The site on this target, a pyridoxamine 5'-phosphate oxidase family protein from Halobacteria, posed a problem of mixed chemistry. Its helix, strands and loops carried many acidic side chains, interspersed with small nonpolar patches and exposed backbone. A binder had to cover those patches without stranding nearby carboxylates away from water or hydrogen-bond partners.

Target sequence: MVAVEMAADEIDAFLRGAGAGTLSLADGGESYAIPESFGYDGEHLYFQLVRDEDSRKMQFLDGTGTATFTVWTEAPAESVVARGTLEPVPDADVVTASNAIAENATVPTLNVVPDSTVDKLGMEYYRLVPEELTGRKFGANPESLAD

Starting binder, a 126-residue nanobody: QVQLQESGGGLVMTGGSLRLSCAVSGRTSNIWLMAWFRQAPGKEREFVSGMRIVGGTTYSADSVKDRFTISRDKTKNTVYLQMNSLKPEDTAVYYCAARTASSVRGVTEPEKWKYWGQGTQVTVSS

Modelled complex:
Amino acid sequence: MVAVEMAADEIDAFLRGAGAGTLSLADGGESYAIPESFGYDGEHLYFQLVRDEDSRKMQFLDGTGTATFTVWTEAPAESVVARGTLEPVPDADVVTASNAIAENATVPTLNVVPDSTVDKLGMEYYRLVPEELTGRKFGANPESLAD
Amino acid sequence: QVQLQESGGGLVMTGGSLRLSCAVSGRTSNIWLMAWFRQAPGKEREFVSGMRIVGGTTYSADSVKDRFTISRDKTKNTVYLQMNSLKPEDTAVYYCAARTASSVRGVTEPEKWKYWGQGTQVTVSS
Repeated sequence: MVAVEMAADEIDAFLRGAGAGTLSLADGGESYAIPESFGYDGEHLYFQLVRDEDSRKMQFLDGTGTATFTVWTEAPAESVVARGTLEPVPDADVVTASNAIAENATVPTLNVVPDSTVDKLGMEYYRLVPEELTGRKFGANPESLAD
Repeated sequence: QVQLQESGGGLVMTGGSLRLSCAVSGRTSNIWLMAWFRQAPGKEREFVSGMRIVGGTTYSADSVKDRFTISRDKTKNTVYLQMNSLKPEDTAVYYCAARTASSVRGVTEPEKWKYWGQGTQVTVSS
């Protein structure tokens, strides 16, 4: 039993079948990681994030150069890491973002402030533009795999 | 590391056809996009045609979209550029390129591509 690198079509299928993972941000050597629902359209990953004037999350959203999103399952043992630029979705692409999230996730966002009025906090679509996209699967036997 | 090797260039008359090949080897599992670029003497390297590995969607520069077709043989790990109705302005060194991420953002920008072949010369004579 070995860990095997996932091919692009395997990563694509994995991301289309998942609904949540961990979005990791960084600023000044400090990390900030949150669970989040996501969508995936074959190109970009999409999130609906709460904008909060006083939240540390907004500081990290503004300060992060490269963001990381990780998704995994235990059975089968598979994981995907996406790294790249996290940015607001332009108005022209909002429908793509909302559709992608709706196809993937049960709820549009996991990072809401408890007891808040979500509508008043503002929700904004962000996308991760991957510069690196890798996946691993465990339990594959190289001799038993059809290439 | 990924290695790309172009072949199939040469001299051809105006109106003729050529098919370029790009053999892909090495660690190919994380390649998402393949493309052809070209560079004429004294000009910048420019995008010709590209394709997604998953799903096969293709993209072409307007100047070649009716004449050039990118395709892939996954069993040979080879990408092709079929060039028909060739014109003298198609004369250039043609490069194969690969990208290891799924976004097509900046697909026409050479600096957004990670792996490159060494190029093959195409010369179209009158």

Residues are numbered sequentially along each chain, not by an antibody scheme. All structures and binding effects described here were computed, not observed experimentally.

In the starting model, the binder's CDR1 lay against target Glu5 and the helix beginning at Ala8, CDR2 reached that helix and target Gly42, and CDR3 spanned target Glu43, His44 and the strand around Val129. A script chose the mutations, and each variant was built on and compared with the best design so far, the incumbent.

## Variant 1: R52G+T100S

With R52G+T100S, the binder was predicted to bind the target far worse. Binder Arg52 in CDR2 had hydrogen-bonded to the backbone of target Gly42, whereas glycine made no stable contact. In CDR3, both threonine and serine at position 100 only grazed target Glu131, Glu132 and Leu133. Losing the arginine was the likelier cause, although it was not tested alone.

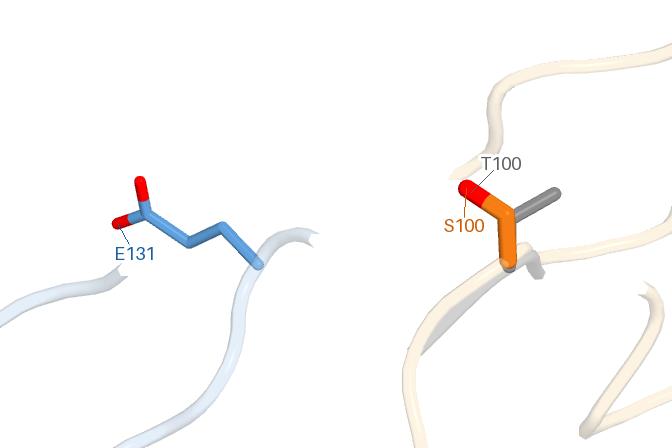
T100S near target Glu131, with the old side chain in gray, the new one in orange and target residues in blue. The close-ups each come from a single predicted structure, whose polar contacts are dashed; the discussion ignores those that don't recur across predictions.

## Variant 2: R27P+I31R

The predicted effect of R27P+I31R on binding was a large reduction. In CDR1, binder Arg27 had formed a salt bridge with target Glu5, and Ile31 had lightly touched target Ala8. The variant could not be placed reliably on the target. Proline could have distorted the loop, or arginine crowded the target helix, but the two were not separated.

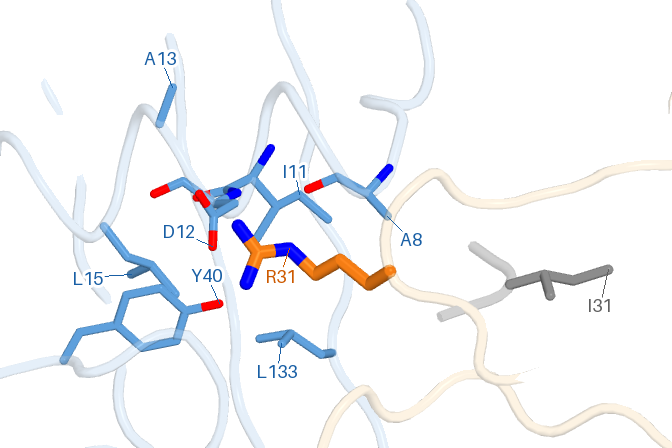
I31R overlaid on the earlier pose, with target Ala8, Ile11, Asp12 and Tyr40.

## Variant 3: S29G+R105N

Applied to this binder, S29G+R105N was predicted to be beneficial. Binder Gly29 lost the serine's hydrogen bond to target Glu5 but kept the backbone bond to Ala8. In CDR3, Arg105 had paired with target Glu87 and packed on Val129, but sat close to the like-charged Arg127. Asn105 only brushed target His44, Arg127 and Val129, and binder Val104 lost its backbone bond to target Glu43. Since contacts were mostly lost, relief of charge repulsion was a plausible, unproven explanation. The variant became the incumbent.

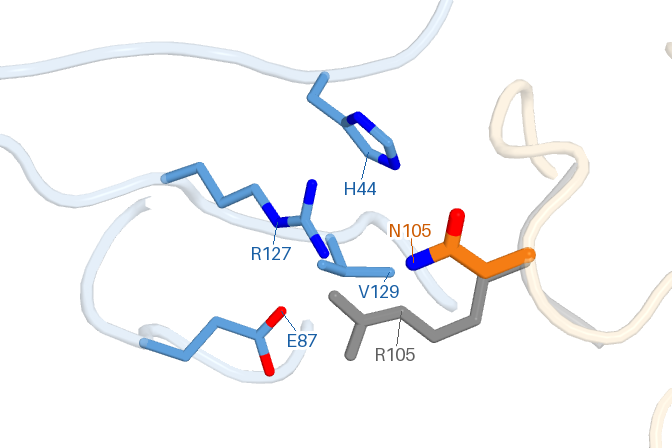
R105N among target His44, Glu87, Arg127 and Val129.

## Variant 4: G29S+S102A

G29S+S102A greatly weakened predicted binding. Binder Gly29 had made a backbone bond with target Ala8, while Ser102 in CDR3 had packed against target Glu43 and hydrogen-bonded to its backbone. No dependable pose emerged. Alanine lacks the serine hydroxyl, but position 29 merely regained its starting residue, and the contacts did not account for so large a loss.

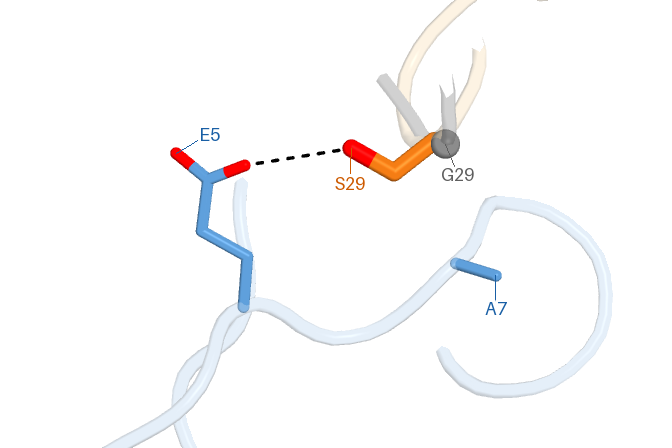
G29S beside target Glu5 and Ala7.

## Variant 5: G29R

With G29R alone, the binder was expected to bind about equally well. Binder Arg29 retained the backbone bond to target Ala8, and added a hydrogen bond to the Glu5 backbone, packing on Ala7 and a salt bridge with Glu10. It also approached target Lys137, whose positive charge may have offset these gains. The incumbent kept glycine.

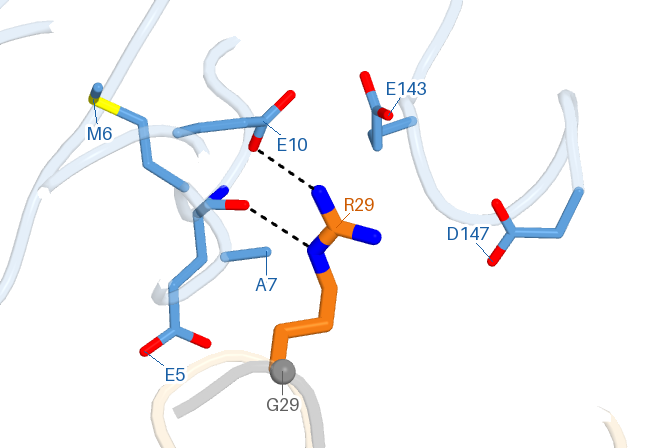
G29R with target Glu5, Met6, Ala7 and Glu10.

## Variant 6: W32F

The computed effect of W32F, judged against the incumbent, was an improvement. Binder Trp32 in CDR1 had packed on target Ala8, Ile11, Asp12 and Leu133. Phenylalanine kept the three nonpolar partners and no longer pressed on the aspartate. New hydrogen bonds also appeared, from binder Asn30 to target Glu132 and the Leu133 backbone, and from binder Thr100 to Glu132. The smaller ring probably suited the patch and let neighboring residues settle closer. Phe32 was carried forward.

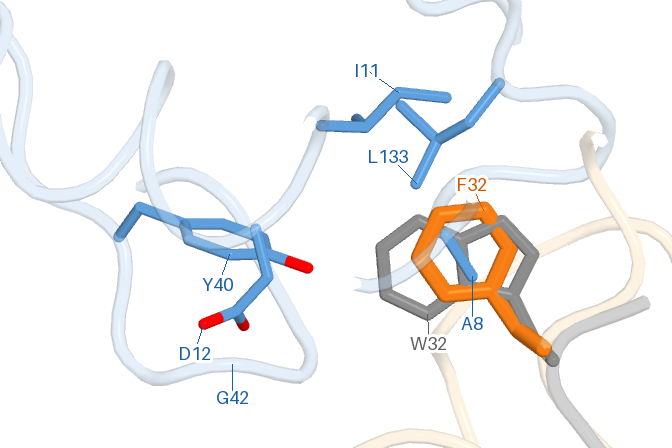
W32F against target Ala8, Ile11, Asp12 and Leu133.

## Variant 7: F32M

F32M was predicted to be highly detrimental to binding. The contacts of binder Phe32 with target Ala8, Ile11 and Leu133 gave way to an uncertain pose. Methionine is hydrophobic but flexible, which suggested that the patch needed the flat, rigid surface of a ring.

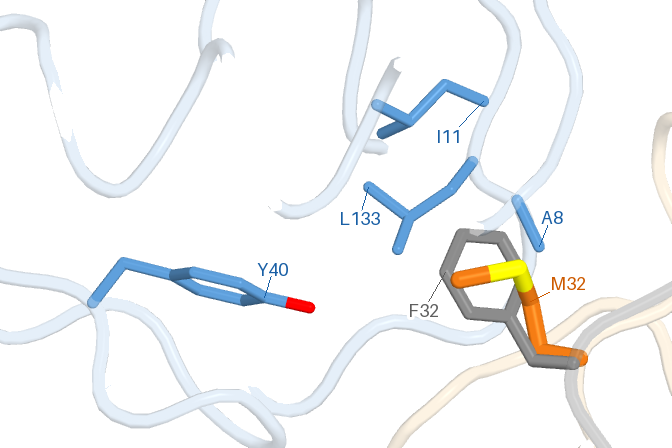
F32M superposed on the earlier pose, with target Ala8, Ile11, Tyr40 and Leu133.

## Variant 8: G29R+N105F

G29R+N105F strengthened modelled binding to the target. Binder Arg29 again bonded to the backbones of target Glu5 and Ala8 and paired with Glu10. It packed on Glu5 and Ala7, this time without a close approach to Lys137. Binder Asn105 had packed only on target Val129 in the incumbent, whereas phenylalanine covered His44, Arg127 and Val129. A backbone bond from binder Val104 to target Glu43, which had reappeared in the incumbent's model, was lost.

An uncharged ring can lie against histidine and arginine without repulsion. The earlier neutral result for G29R pointed toward Phe105, but that test preceded W32F, so the credit remained uncertain. Both mutations were retained.

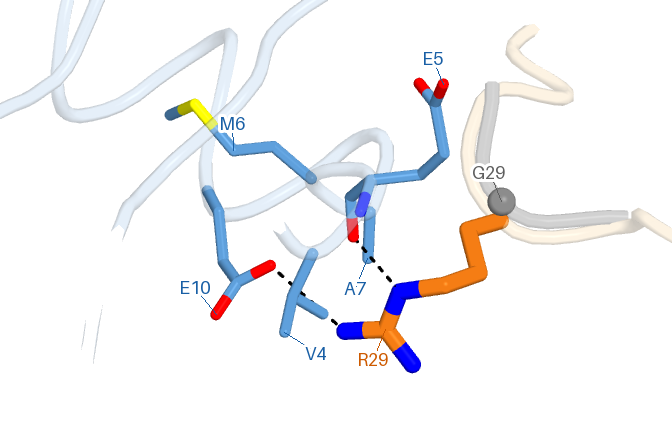
G29R alongside target Val4, Glu5, Met6, Ala7 and Glu10.

## Variant 9: F32L+S102D

If F32L+S102D was introduced, the binder was predicted to bind far worse. Binder Phe32 had covered the nonpolar patch, and Ser102 now hydrogen-bonded to target Tyr40 as well as the Glu43 backbone. The variant had no reliable placement. Leucine removed the ring and aspartate introduced negative charge near target Glu43, so either could have been responsible.

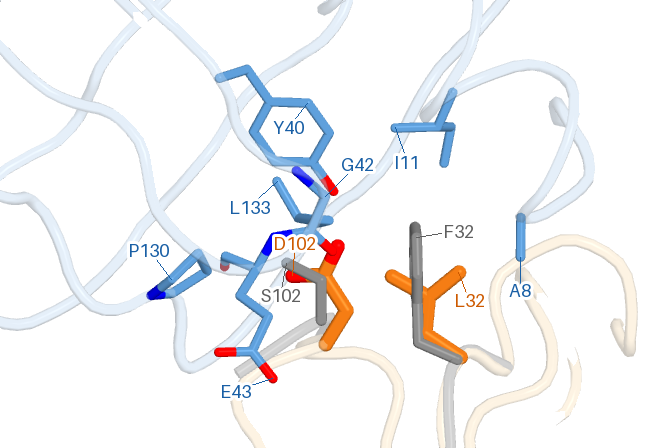
F32L+S102D laid onto the earlier pose, with target Ile11, Tyr40, Glu43 and Leu133.

## Variant 10: N30Y+S102K

The effect of N30Y+S102K on predicted binding was a steep reduction. Binder Asn30 had bonded to target Glu132 and the Leu133 backbone, and Ser102 to target Tyr40 and the Glu43 backbone. No convincing pose was found. Both replacements were much larger, and lack of room may have outweighed any attraction between lysine and the acidic surface.

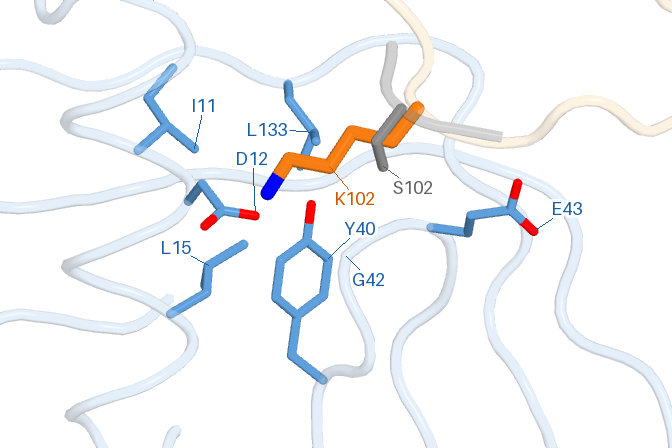
S102K overlaid on the earlier pose, with target Asp12, Tyr40, Gly42 and Glu43.

## Variant 11: F32A

Applied to the incumbent, F32A was predicted to be very harmful to binding. The variant lacked a trustworthy pose. A methyl group presumably could not span target Ala8, Ile11 and Leu133 as the binder's phenyl ring had done.

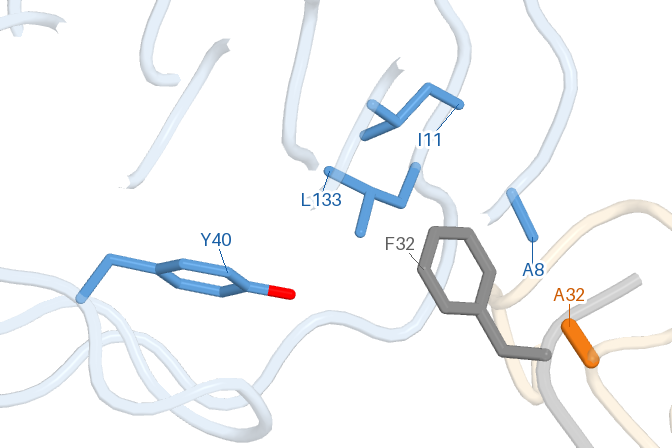
F32A facing target Ala8, Ile11, Tyr40 and Leu133.

## Variant 12: N30I

N30I sharply weakened computed binding. Binder Ile30 packed on target Glu5 but could not reproduce the asparagine's hydrogen bonds to Glu132 and the Leu133 backbone. Binder Thr100 also lost its bonds to those two target residues, and binder Lys114 lost a salt bridge with Glu132. This single mutation suggested that the Asn30 amide supported a polar network shared by CDR1 and CDR3.

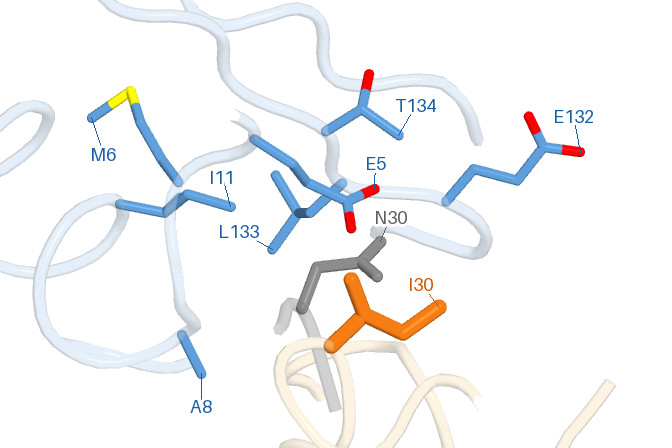
N30I near target Glu5, Glu132, Leu133 and Thr134.

## Variant 13: I31N+S103F

With I31N+S103F, the binder was expected to bind much worse. Binder Ile31 had made only slight contact with target Ala8, while Ser103 in CDR3 had hydrogen-bonded to target His44. The variant's position on the target was unresolved. Phenylalanine removed that hydroxyl and added bulk, although an effect of Asn31 on the shape of CDR1 could not be excluded.

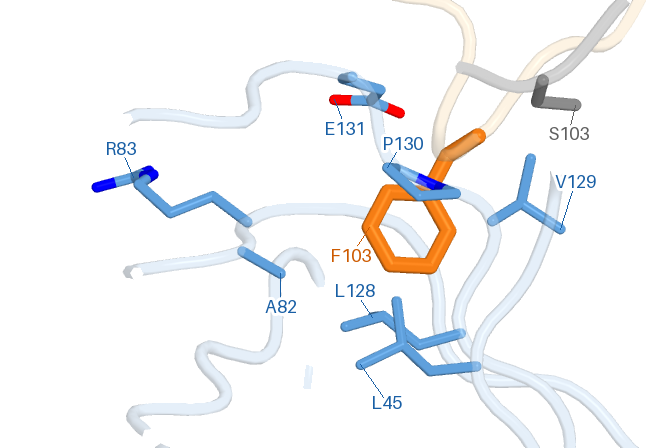
S103F superposed on the earlier pose, with target Val129, Pro130 and Glu131.

## Variant 14: Y59T+S102A

The predicted effect of Y59T+S102A was roughly neutral. Binder Tyr59 in CDR2 had only skimmed target Glu43, and threonine made no steady contact. Binder Ala102 lost the serine's hydrogen bonds and lay loosely against target Tyr40, Gly42, Glu43 and Leu133. Target Glu132 also lost its bonds to binder Asn30, Thr100 and Lys114.

The contacts did not explain why these losses cost so little. Unlike variant 4, this result showed that alanine could be tolerated at position 102, so small size may have mattered more than the hydroxyl. The incumbent was unchanged.

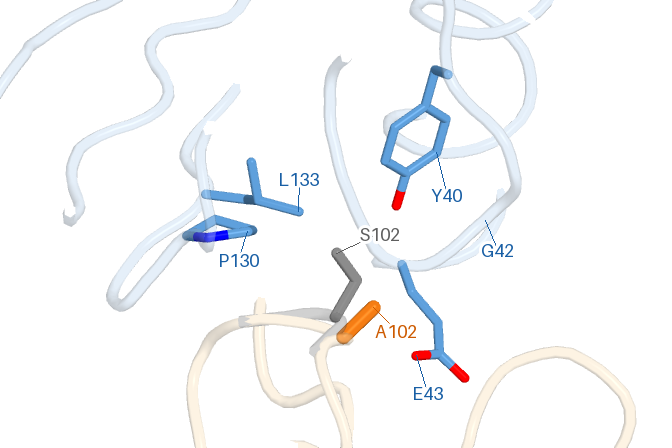
S102A among target Tyr40, Gly42, Glu43 and Leu133.

## Variant 15: F32I

F32I was predicted to be strongly detrimental to binding. Without the packing of binder Phe32 on target Ala8, Ile11 and Leu133, no reliable pose was obtained. Branched isoleucine thus fared like methionine and alanine, supporting the inference that aromatic shape mattered beyond hydrophobicity.

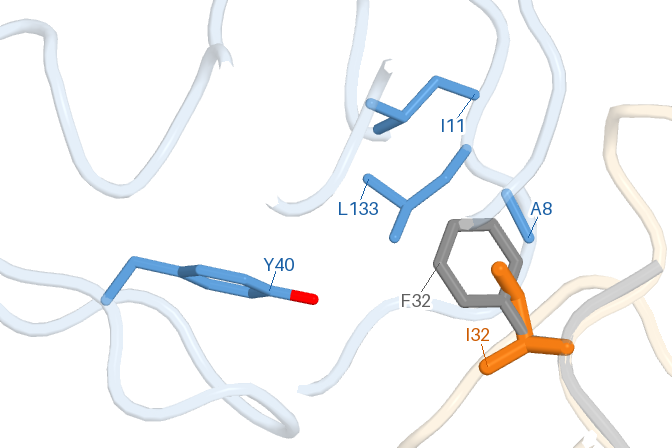
F32I laid onto the earlier pose, with target Ala8, Ile11, Tyr40 and Leu133.

## Variant 16: R27K+S102H

R27K+S102H weakened predicted binding severely. Binder Arg27 by now made only marginal contact with target Glu5, whereas Ser102 bonded to target Tyr40 and the Glu43 backbone. The variant could not be positioned with confidence. Because lysine preserved the charge at a peripheral position, crowding by histidine was the more plausible cause, though it was not isolated.

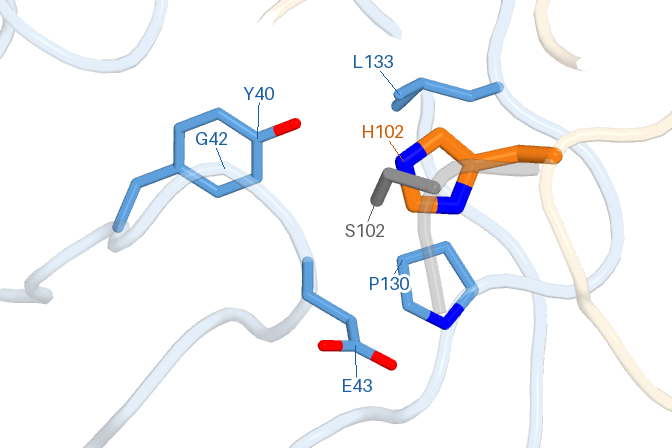
S102H beside target Tyr40, Gly42, Glu43 and Pro130.

## Variant 17: V54I+S103Y

If V54I+S103Y was made, the binder was predicted to bind far more weakly. Binder Val54 in CDR2 had packed on target Ala8, Asp9 and Asp12, and Ser103 had bonded to target His44. The pose again became uncertain. Both side chains grew, and a second poor result with a ring at position 103 hinted at limited space there, without ruling out a cost from Ile54.

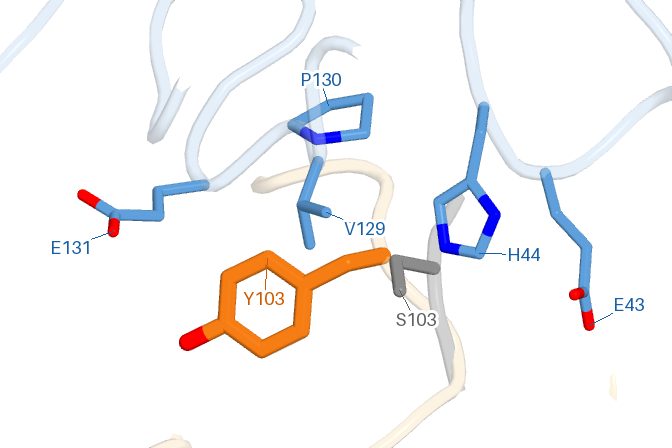
S103Y overlaid on the earlier pose, with target Glu43, His44, Val129 and Pro130.

## What the predictions favored

The best design was variant 8, which differed from the start by S29R+W32F+R105F. It had a confidently modelled interface and was predicted to bind far better than the starting nanobody.

Final binder sequence: QVQLQESGGGLVMTGGSLRLSCAVSGRTRNIFLMAWFRQAPGKEREFVSGMRIVGGTTYSADSVKDRFTISRDKTKNTVYLQMNSLKPEDTAVYYCAARTASSVFGVTEPEKWKYWGQGTQVTVSS

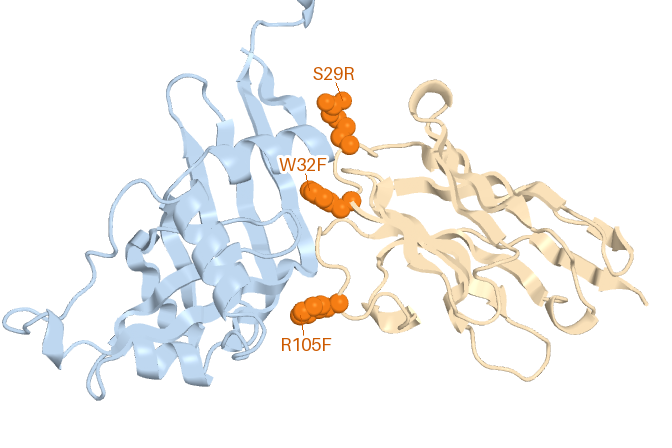
The final complex, with the target in pale blue, the binder in pale orange and side chains that differ from the start as orange spheres.

The predictions most clearly favored an aromatic ring at binder position 32, phenylalanine over tryptophan, covering target Ala8, Ile11 and Leu133. They also favored Asn30, which joined binder Thr100 and Lys114 around target Glu132 and the Leu133 backbone.

Support for the other positions came largely from paired mutations and was less certain. It pointed to an uncharged residue at binder position 105, with phenylalanine covering target His44, Arg127 and Val129, and to small residues at 102 and 103, where serines bonded to target Tyr40, Glu43 and His44. Binder Arg52 engaged target Gly42 and Glu43, while Val54 and Ala101 supplied compact packing on the target's helix and strand, respectively. Binder Arg29 reached target Glu10, although glycine did about as well when the two were compared directly.

The predictions argued against non-aromatic residues at binder position 32 and isoleucine at 30. More tentatively, they disfavored bulky or charged side chains at 102, rings at 103, removal of Arg52, and positive charge beside target Arg127, despite the site's overall acidity.